Target, a HIT family protein: MASNTKEPVHEKREECIFCAIAARSIPAEVVYEDENIIAFLDIHPHAPAHTVVIPKTHAATLLDLPEKDLQPLFTAVKKITRALLAAVAADGMTIGINHGKAAGQAIPHLHVHLMPRFRGDGGGSLHSVVRNVPQEPLEKLAARVRESLQSLS

Starting nanobody, numbered sequentially along its chain: QVQLQESGGGLVQAGGSLRLSCAASGQIFDLFAIGWFRQAPGKEREFVALILLINDKTYYADSVQGRFTISRDNAETTVYLQMNSLKPEDTAVYYCAAIYMGTVGPGGKSFYWGQGTQVTVSS

A model of the two together, with the target as the first chain:
């Protein structure tokens, strides 16, 4: 039986701008909201209707997001992507997450970027985001990754 | 780090006007927005108004829409809140907030607060 008191459904951080948007404590151009997820237009857009999708619960990165919130997040991403493609007549979508400071994450609250793409828009693909060609054989790198995954189980 | 200096609070009769100022100095190059929040006795701090520094887009709480205007001086990072048609319900301590969106070091914060200025609206 659920409690009769109104308790926070989601963990929040007082000094996090995305937590403030999720609580509606500060304004944003919100385009989607459900029990677990809120999405709003990026204020520094790289494309028409550049959208940011966030969990309402505070998780700094994907690794911090509770397992139960993974499916609601990507279900919303799918739905919003379909809506964005229609709303701006986009030819495609770049969907991405900057994980950690080294990858360019500026706000420590997990957010998925949805950037509508158009033929001739001058943008690149994910292959052009990072250029650090490995010096080790793929076989050795793969073995190391498999070993790491086994130690987590 | 950013330093915020608020001024302009005071006592005013209902229907009157006040203009609050917030001067931001120090690390201002990465500022995303400057805004005003308020806290009445026994209540939670609530959003009042926000101005984005990149494009001067403004946002207002429903309770102040049409009565309050946020603006800034382009030459200085000073933000103003013009408060017209004041009501007793507007009585609160008003806080200026500097909001950052860029990368901060470990333990860094997105919000930095001024000391607050009292606004009292008498019946």
């Amino acid at each position: 039986m659920a409690s009769n008191t109104k308790e926070p459904v989601h963990e929040k951080r007082e000094e996090c701008i995305f937590c403030a948007i999720a609580a509606r404590s500060i304004p944003a151009e919100v385009v989607y909201e459900d029990e677990n997820i809120i999405a709003f237009l990026d204020i520094h857009p790289h494309a028409p209707a550049h959208t940011v999708v966030i969990p309402k619960t505070h998780a700094a990165t994907l690794l911090d997001l509770p397992e139960k919130d993974l499916q609601p997040l990507f279900t919303a991403v799918k739905k919003i992507t379909r809506a964005l493609l229609a709303a701006v007549a986009a030819d495609g979508m770049t969907i991405g997450i900057n994980h950690g400071k080294a990858a360019g994450q500026a706000i420590p609250h997990l957010h998925v970027h949805l950037m509508p793409r158009f033929r001739g828009d001058g943008g690149g693909s994910l292959h052009s985001v990072v250029r650090n060609v490995p010096q080790e054989p793929l076989e050795k790198l793969a073995a190391r990754v498999r070993e790491s995954l086994q130690s987590l189980s | 780090q950013v330093q915020l200096q608020e001024s302009g609070g005071g006592l005013v009769q209902a229907g009157g006007s006040l203009r609050l100022s917030c001067a931001a100095s120090g690390q201002i190059f990465d500022l995303f927005a400057i805004g005003w929040f308020r806290q009445a006795p026994g209540k939670e701090r609530e959003f009042v108004a926000l101005i984005l520094l990149i494009n001067d887009k403004t946002y207002y709480a429903d309770s102040v829409q049409g009565r309050f205007t946020i603006s800034r001086d382009n030459a200085e990072t000073t933000v103003y809140l013009q408060m017209n048609s004041l009501k007793p319900e507007d009585t609160a301590v008003y806080y200026c907030a500097a909001i950052y969106m860029g990368t901060v070091g470990p333990g860094g914060k997105s919000f930095y607060w001024g000391q607050g200025t009292q606004v009292t609206v008498s019946s």

All structures and binding effects here are predictions from modelled interfaces, not measurements.

## Mutant 1

Problem: How does the nanobody respond to p.Phe111Met in CDR3?

Solution: Computed binding is about the same, so the starting design remains the parent. Phe111 lies against target Glu15, Ile17, Ala20 and Ile26. Methionine gives up the last two but adds target Cys16 and a backbone hydrogen bond to Glu15, which also forms a salt bridge with binder Lys109. Gains and losses may cancel.

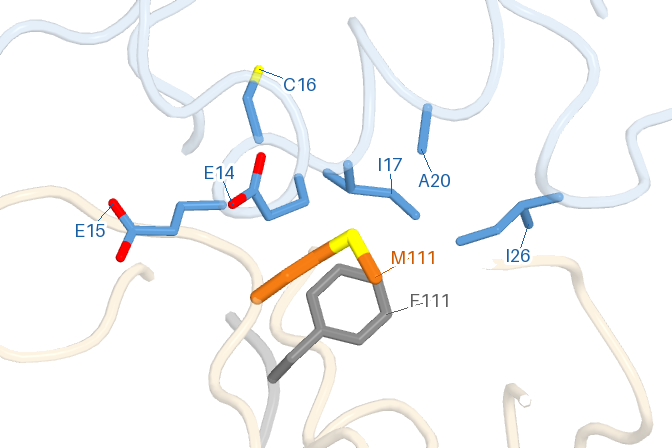
The p.Phe111Met site, with the old side chain gray, the new one orange, and target residues including Glu15, Ile17 and Ile26 blue. Throughout, dashed lines are the polar contacts of just the one model drawn; only those that persist from model to model count as bonds in the text.

## Mutant 2

Problem: What does p.Leu52Arg do in CDR2?

Solution: Computed binding goes down, and the parent stays. Leu52 meets target Ile43, a nonpolar partner that probably suits a long, charged side chain less well, though the mutant cannot be placed reliably.

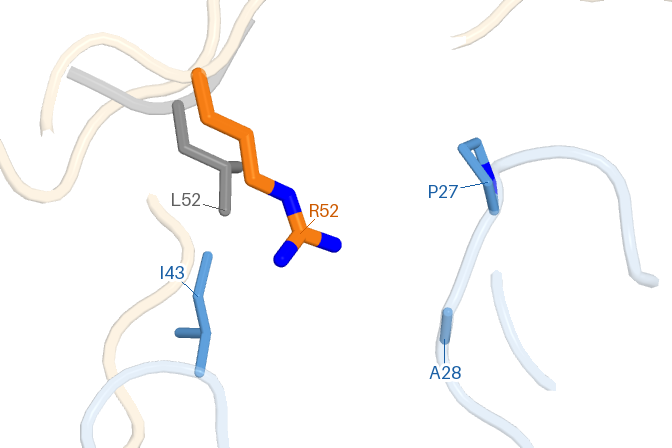
The p.Leu52Arg site with target Pro27, Ala28 and Ile43.

## Mutant 3

Problem: Does adding a hydroxyl to CDR3 with p.Val104Thr matter?

Solution: This is a better predicted binder and becomes the parent. Neither residue holds a steady target contact here, while binder Tyr59 gains a hydrogen bond to target Glu29. The benefit may be indirect.

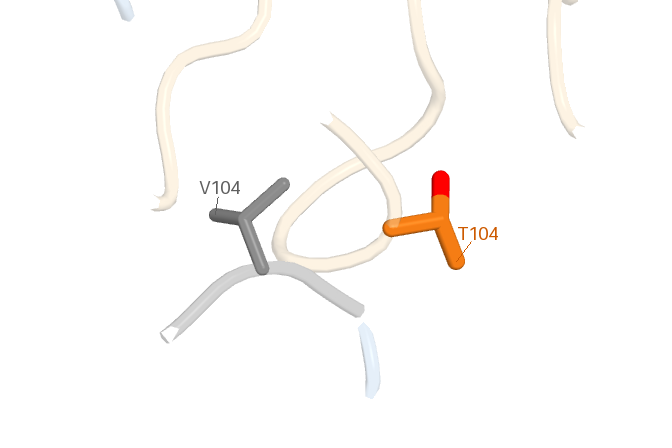
The p.Val104Thr site, with the old binder overlaid on the new pose.

## Mutant 4

Problem: What follows from moving a side-chain branch in CDR3 with p.Ile99Leu?

Solution: The mutant is a poorer predicted binder and is dropped. Ile99 rests on target Ile17. Leucine is similarly hydrophobic, so shape may matter, but its contacts are uncertain.

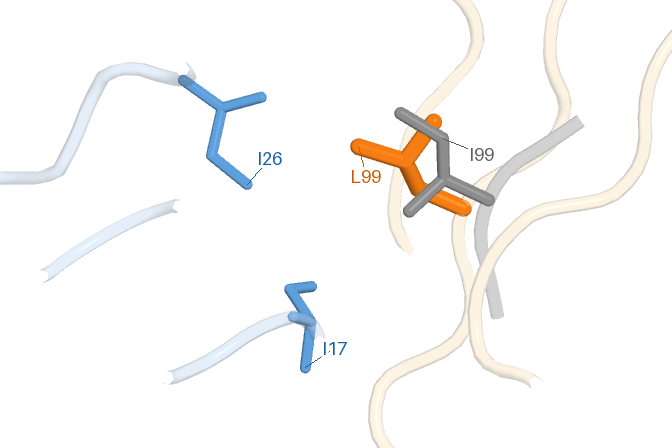
The p.Ile99Leu edit beside target Ile17 and Ile26.

## Mutant 5

Problem: How does p.Met101Tyr in CDR3 fare?

Solution: Computed binding goes down sharply, so methionine stays. Its flexible chain lies against target Ile107, where a rigid ring may fit badly. No dependable mutant structure is available to confirm this.

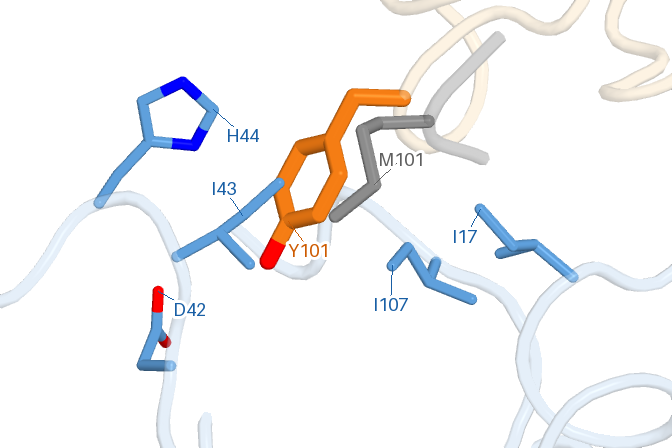
The p.Met101Tyr site with target Ile17, Ile43 and Ile107.

## Mutant 6

Problem: What happens when p.Gly102His adds a side chain to CDR3?

Solution: The result is a far poorer predicted binder, which is discarded. Gly102 only grazes target Ile17, Ala106, Ile107 and Pro108. The mutant's placement is unclear, but the loop may need glycine's small size or backbone freedom.

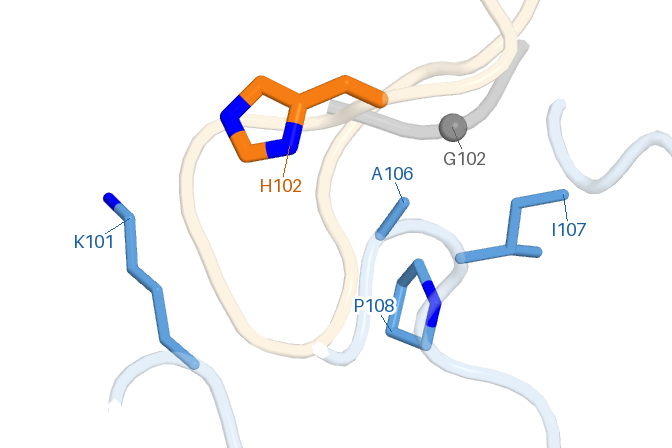
The p.Gly102His edit near target Ala106, Ile107 and Pro108.

## Mutant 7

Problem: What is the effect of removing a CDR3 charge with p.Lys109Asn?

Solution: Computed binding goes down, and lysine is retained. It lies against target Glu15, so a shorter, neutral side chain plausibly sacrifices reach and charge attraction. Where asparagine would sit is unresolved.

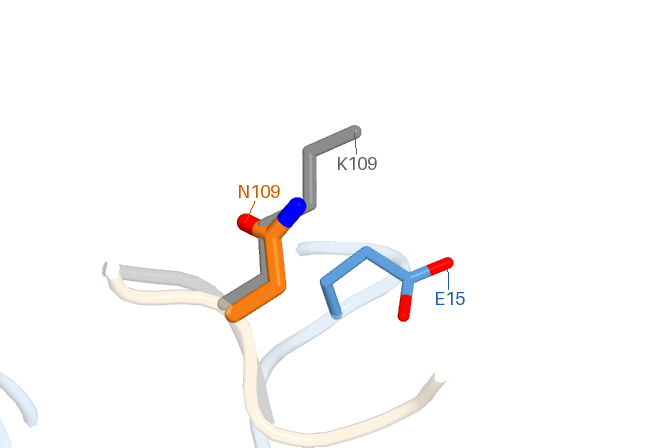
The p.Lys109Asn site with target Glu15.

## Mutant 8

Problem: How does p.Thr103Ile in CDR3 compare with the parent?

Solution: It is a poorer predicted binder and is set aside. Thr103 touches target Pro108 and shares a backbone hydrogen bond with Ala106. Isoleucine could in principle do both, and without a trustworthy mutant pose, the contacts leave the decline unexplained.

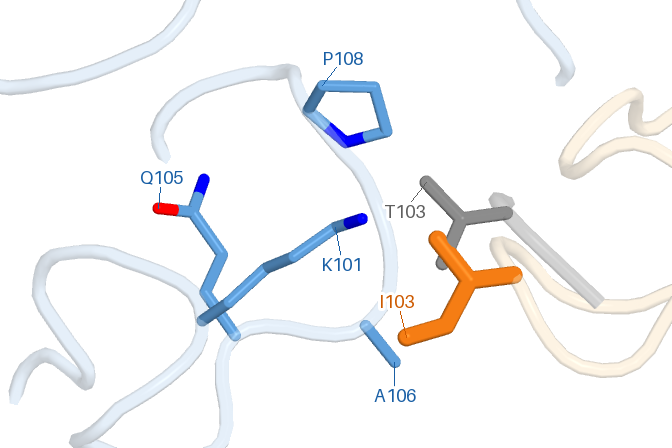
The p.Thr103Ile edit near target Ala106 and Pro108.

## Mutant 9

Problem: What does a nonpolar ring do in CDR3 with p.Gly102Phe?

Solution: Computed binding goes down steeply, so glycine remains. As with histidine, light contact around target Ala106 to Pro108 gives way to an uncertain pose. Both results suggest a need for space or flexibility.

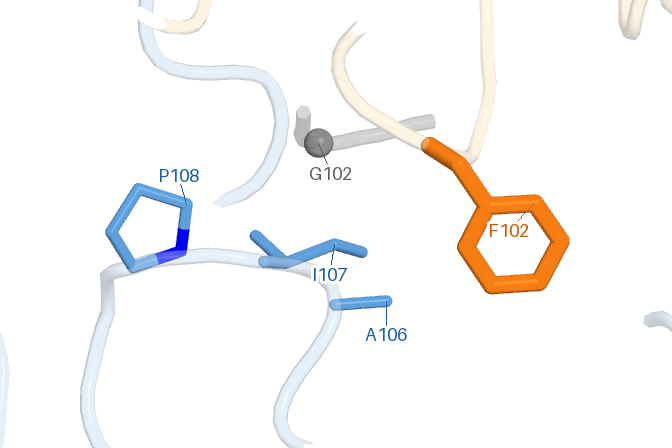
The p.Gly102Phe site with target Ala106, Ile107 and Pro108.

## Mutant 10

Problem: What comes of p.Leu31Arg in CDR1?

Solution: Computed binding goes up, making this the parent. Leu31 has no steady partner, whereas arginine reaches target His44. The nanobody shifts: its Asp30 and Thr103 gain hydrogen bonds to target His44 and Asp42 respectively, and its Met101 meets target Ile43, while its Phe32 and Leu50 lose hydrophobic contacts. The gain may reflect the whole rearrangement.

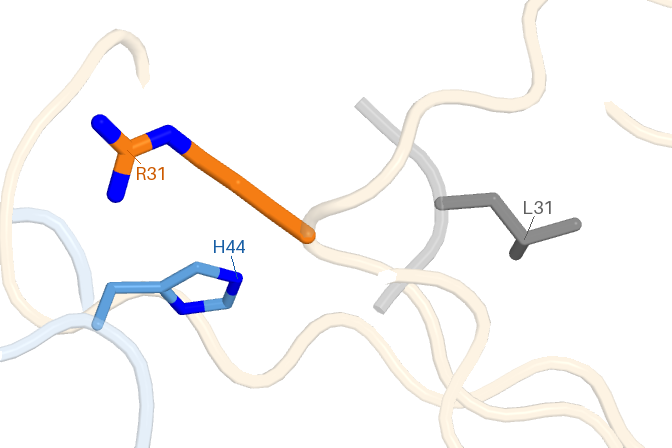
The p.Leu31Arg site and target His44, with the old binder overlaid on the new pose.

## Mutant 11

Problem: How does CDR3 take an acidic residue, p.Gly107Asp?

Solution: The mutant is a much poorer predicted binder and is not kept. Both residues merely brush target Ala106, so contacts offer no explanation. The loop's shape may depend on glycine.

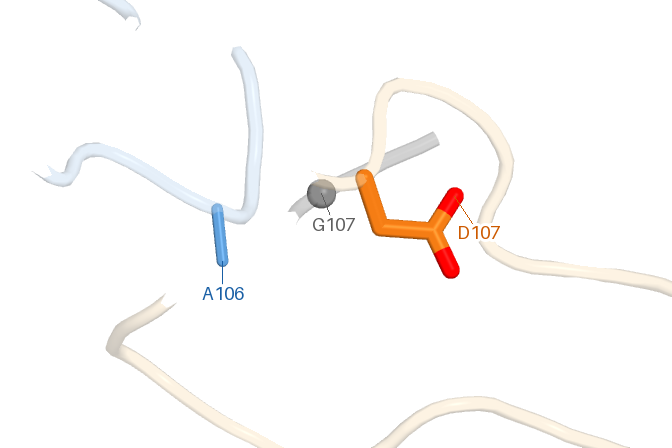
The p.Gly107Asp edit beside target Ala106.

## Mutant 12

Problem: What changes with p.Tyr100Arg in CDR3?

Solution: Computed binding goes up greatly, and this mutant becomes the parent. Tyrosine skims target Ile17 and Ala106, and arginine adds only a faint touch on Ile107. Elsewhere, binder Leu50 regains target Pro27 and binder Tyr59 settles against target Glu29, while binder Asp30 and Arg31 release target His44. The effect may be indirect, and these contacts do not explain its size.

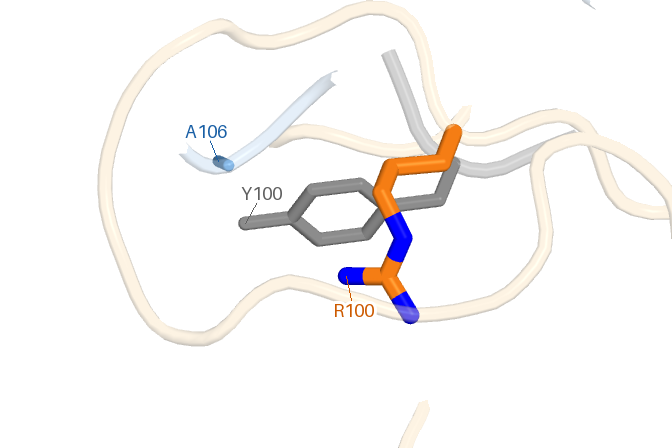
The p.Tyr100Arg site with target Ala106.

## Mutant 13

Problem: How does an aromatic residue fare in CDR2 with p.Leu52Phe?

Solution: It makes a far poorer predicted binder, so leucine stays. Contact with target Ile43 survives, but binder Tyr59 loses packing against target Glu29, and binder Ser110 loses contacts to target Cys16 and Ile17. Together with the arginine result, this suggests that larger side chains here disturb the fit.

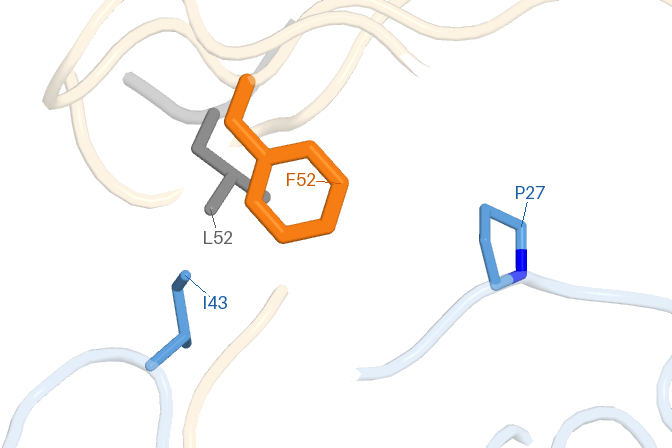
The p.Leu52Phe edit near target Pro27 and Ile43.

## Mutant 14

Problem: What does p.Arg31Pro do in CDR1?

Solution: Computed binding goes down markedly, and arginine is kept. Arg31 now only grazes target Ile43, and proline has no steady partner. The pose moves, restoring binder Phe32's contacts but separating binder Ile54 from target His44 and binder Thr103 from target Asp42 and His111. Position 31 seems to influence how the whole nanobody sits.

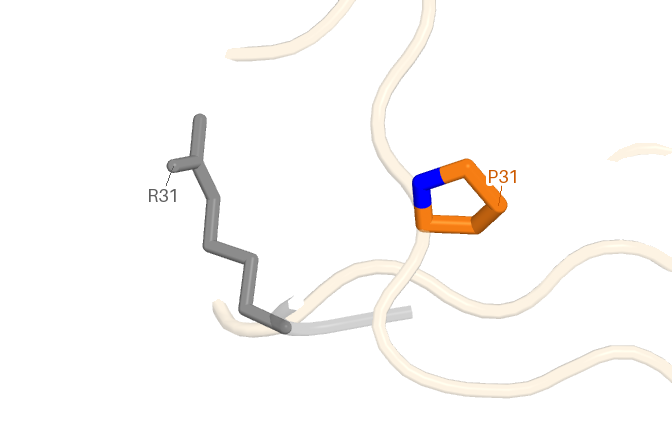
The p.Arg31Pro site, with the old binder superimposed on the new pose.

## Mutant 15

Problem: Does trimming a carbon from CDR2 with p.Ile54Val matter?

Solution: Computed binding holds roughly level, and the parent stands. Valine preserves the contact with target His44, which also gains a hydrogen bond with binder Asp30. Either branched side chain appears adequate.

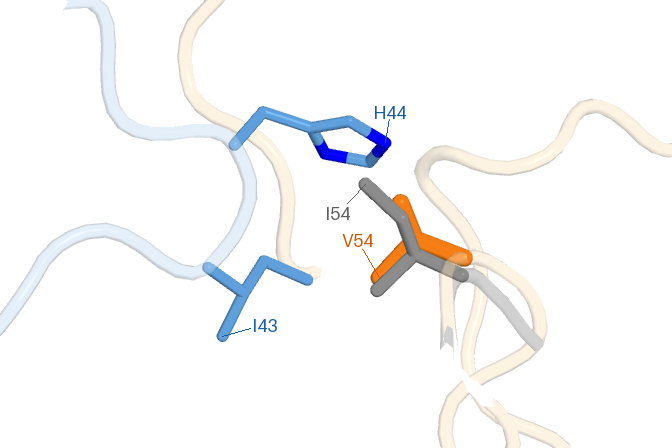
The p.Ile54Val site with target Ile43 and His44.

## Mutant 16

Problem: What follows from p.Gly108Ser in CDR3?

Solution: There is little change in computed binding, so the edit is not adopted. Glycine brushes target Glu11 and Ala106, and serine only the latter. A new hydrogen bond from binder Trp113 to target Glu15 may offset binder Thr103's lost contact with target His111.

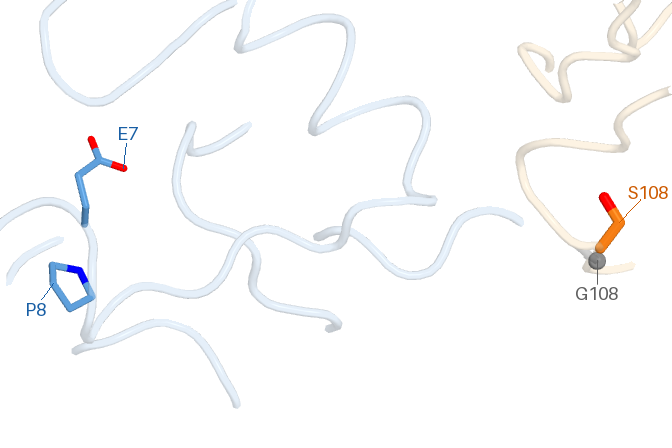
The p.Gly108Ser site with target Glu7 and Pro8.

## Mutant 17

Problem: How does p.Ser110Tyr in CDR3 compare with the parent?

Solution: It is a much poorer predicted binder and is dropped. Ser110 hydrogen-bonds to target Glu11 and the backbone of Glu15 and Ile17. Tyrosine still touches Ile17 and reaches target Ile107 and the Ala106 backbone, but loses that network, probably because its hydroxyl sits too far out.

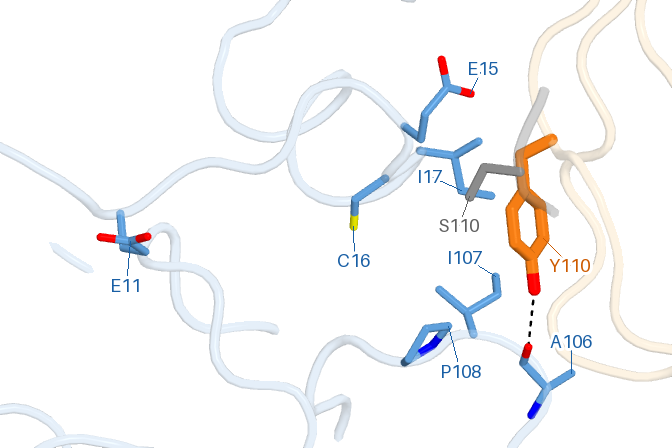
The p.Ser110Tyr edit among target Glu11, Glu15, Ile17, Ala106 and Ile107.

## Mutant 18

Problem: What is the effect of p.Ile99Thr in CDR3?

Solution: Computed binding goes down heavily, leaving the parent in place. Isoleucine sits against target Ile17, whereas the smaller, polar threonine scarcely reaches Ile17 or Ile26. Given the leucine result, both shape and hydrophobicity probably count.

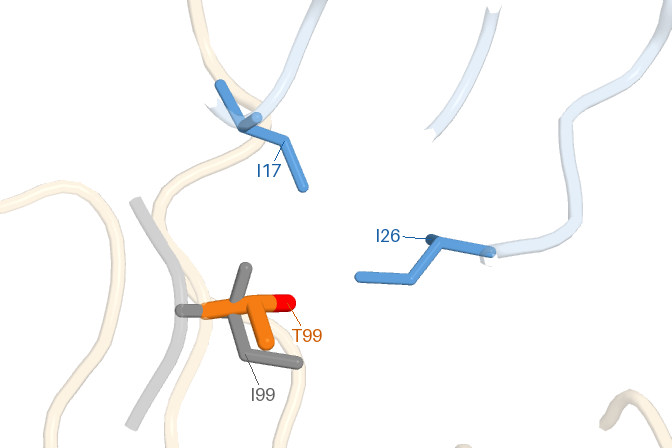
The p.Ile99Thr site with target Ile17 and Ile26.

## What the predictions favor

The best design carries p.Leu31Arg + p.Tyr100Arg + p.Val104Thr and is a far better predicted binder than the start: QVQLQESGGGLVQAGGSLRLSCAASGQIFDRFAIGWFRQAPGKEREFVALILLINDKTYYADSVQGRFTISRDNAETTVYLQMNSLKPEDTAVYYCAAIRMGTTGPGGKSFYWGQGTQVTVSS

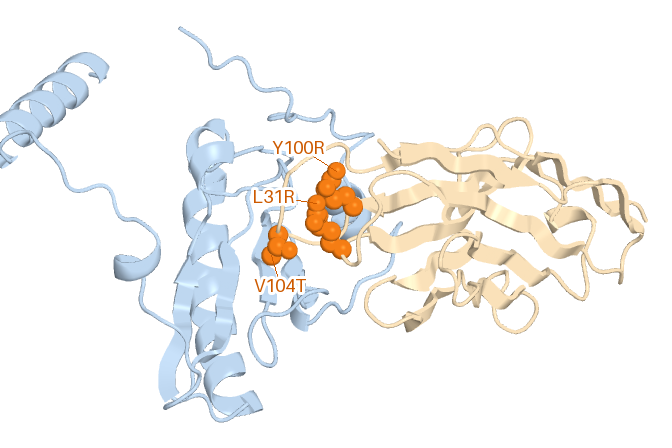
The final complex, with the target pale blue, the binder pale orange and the changed side chains as orange spheres.

The predictions favor hydrophobic side chains over the target's nonpolar surface. Binder Ile99, Met101 and Phe111 cover target Ile17, binder Phe37 and Phe111 meet target Ile26, and binder Phe47, Leu50 and Tyr59 gather on target Pro27. Binder Leu52 and Met101 share target Ile43.

Hydroxyl-bearing residues supply the hydrogen bonds: binder Ser110 to target Glu11 and nearby backbone, and binder Tyr59, Thr103 and Thr104 to target Glu29, Asp42 and His44 respectively. Arginine is favored at binder positions 31 and 100 despite little direct contact, while Val54, Ser108 and Met111 are tolerated.

For predicted binding, the changes to avoid in the nanobody are enlarging Leu52 or Ser110, placing rings at 101 or 102, swapping Ile99 for leucine or threonine, and introducing Pro31, Ile103, Asp107 or Asn109.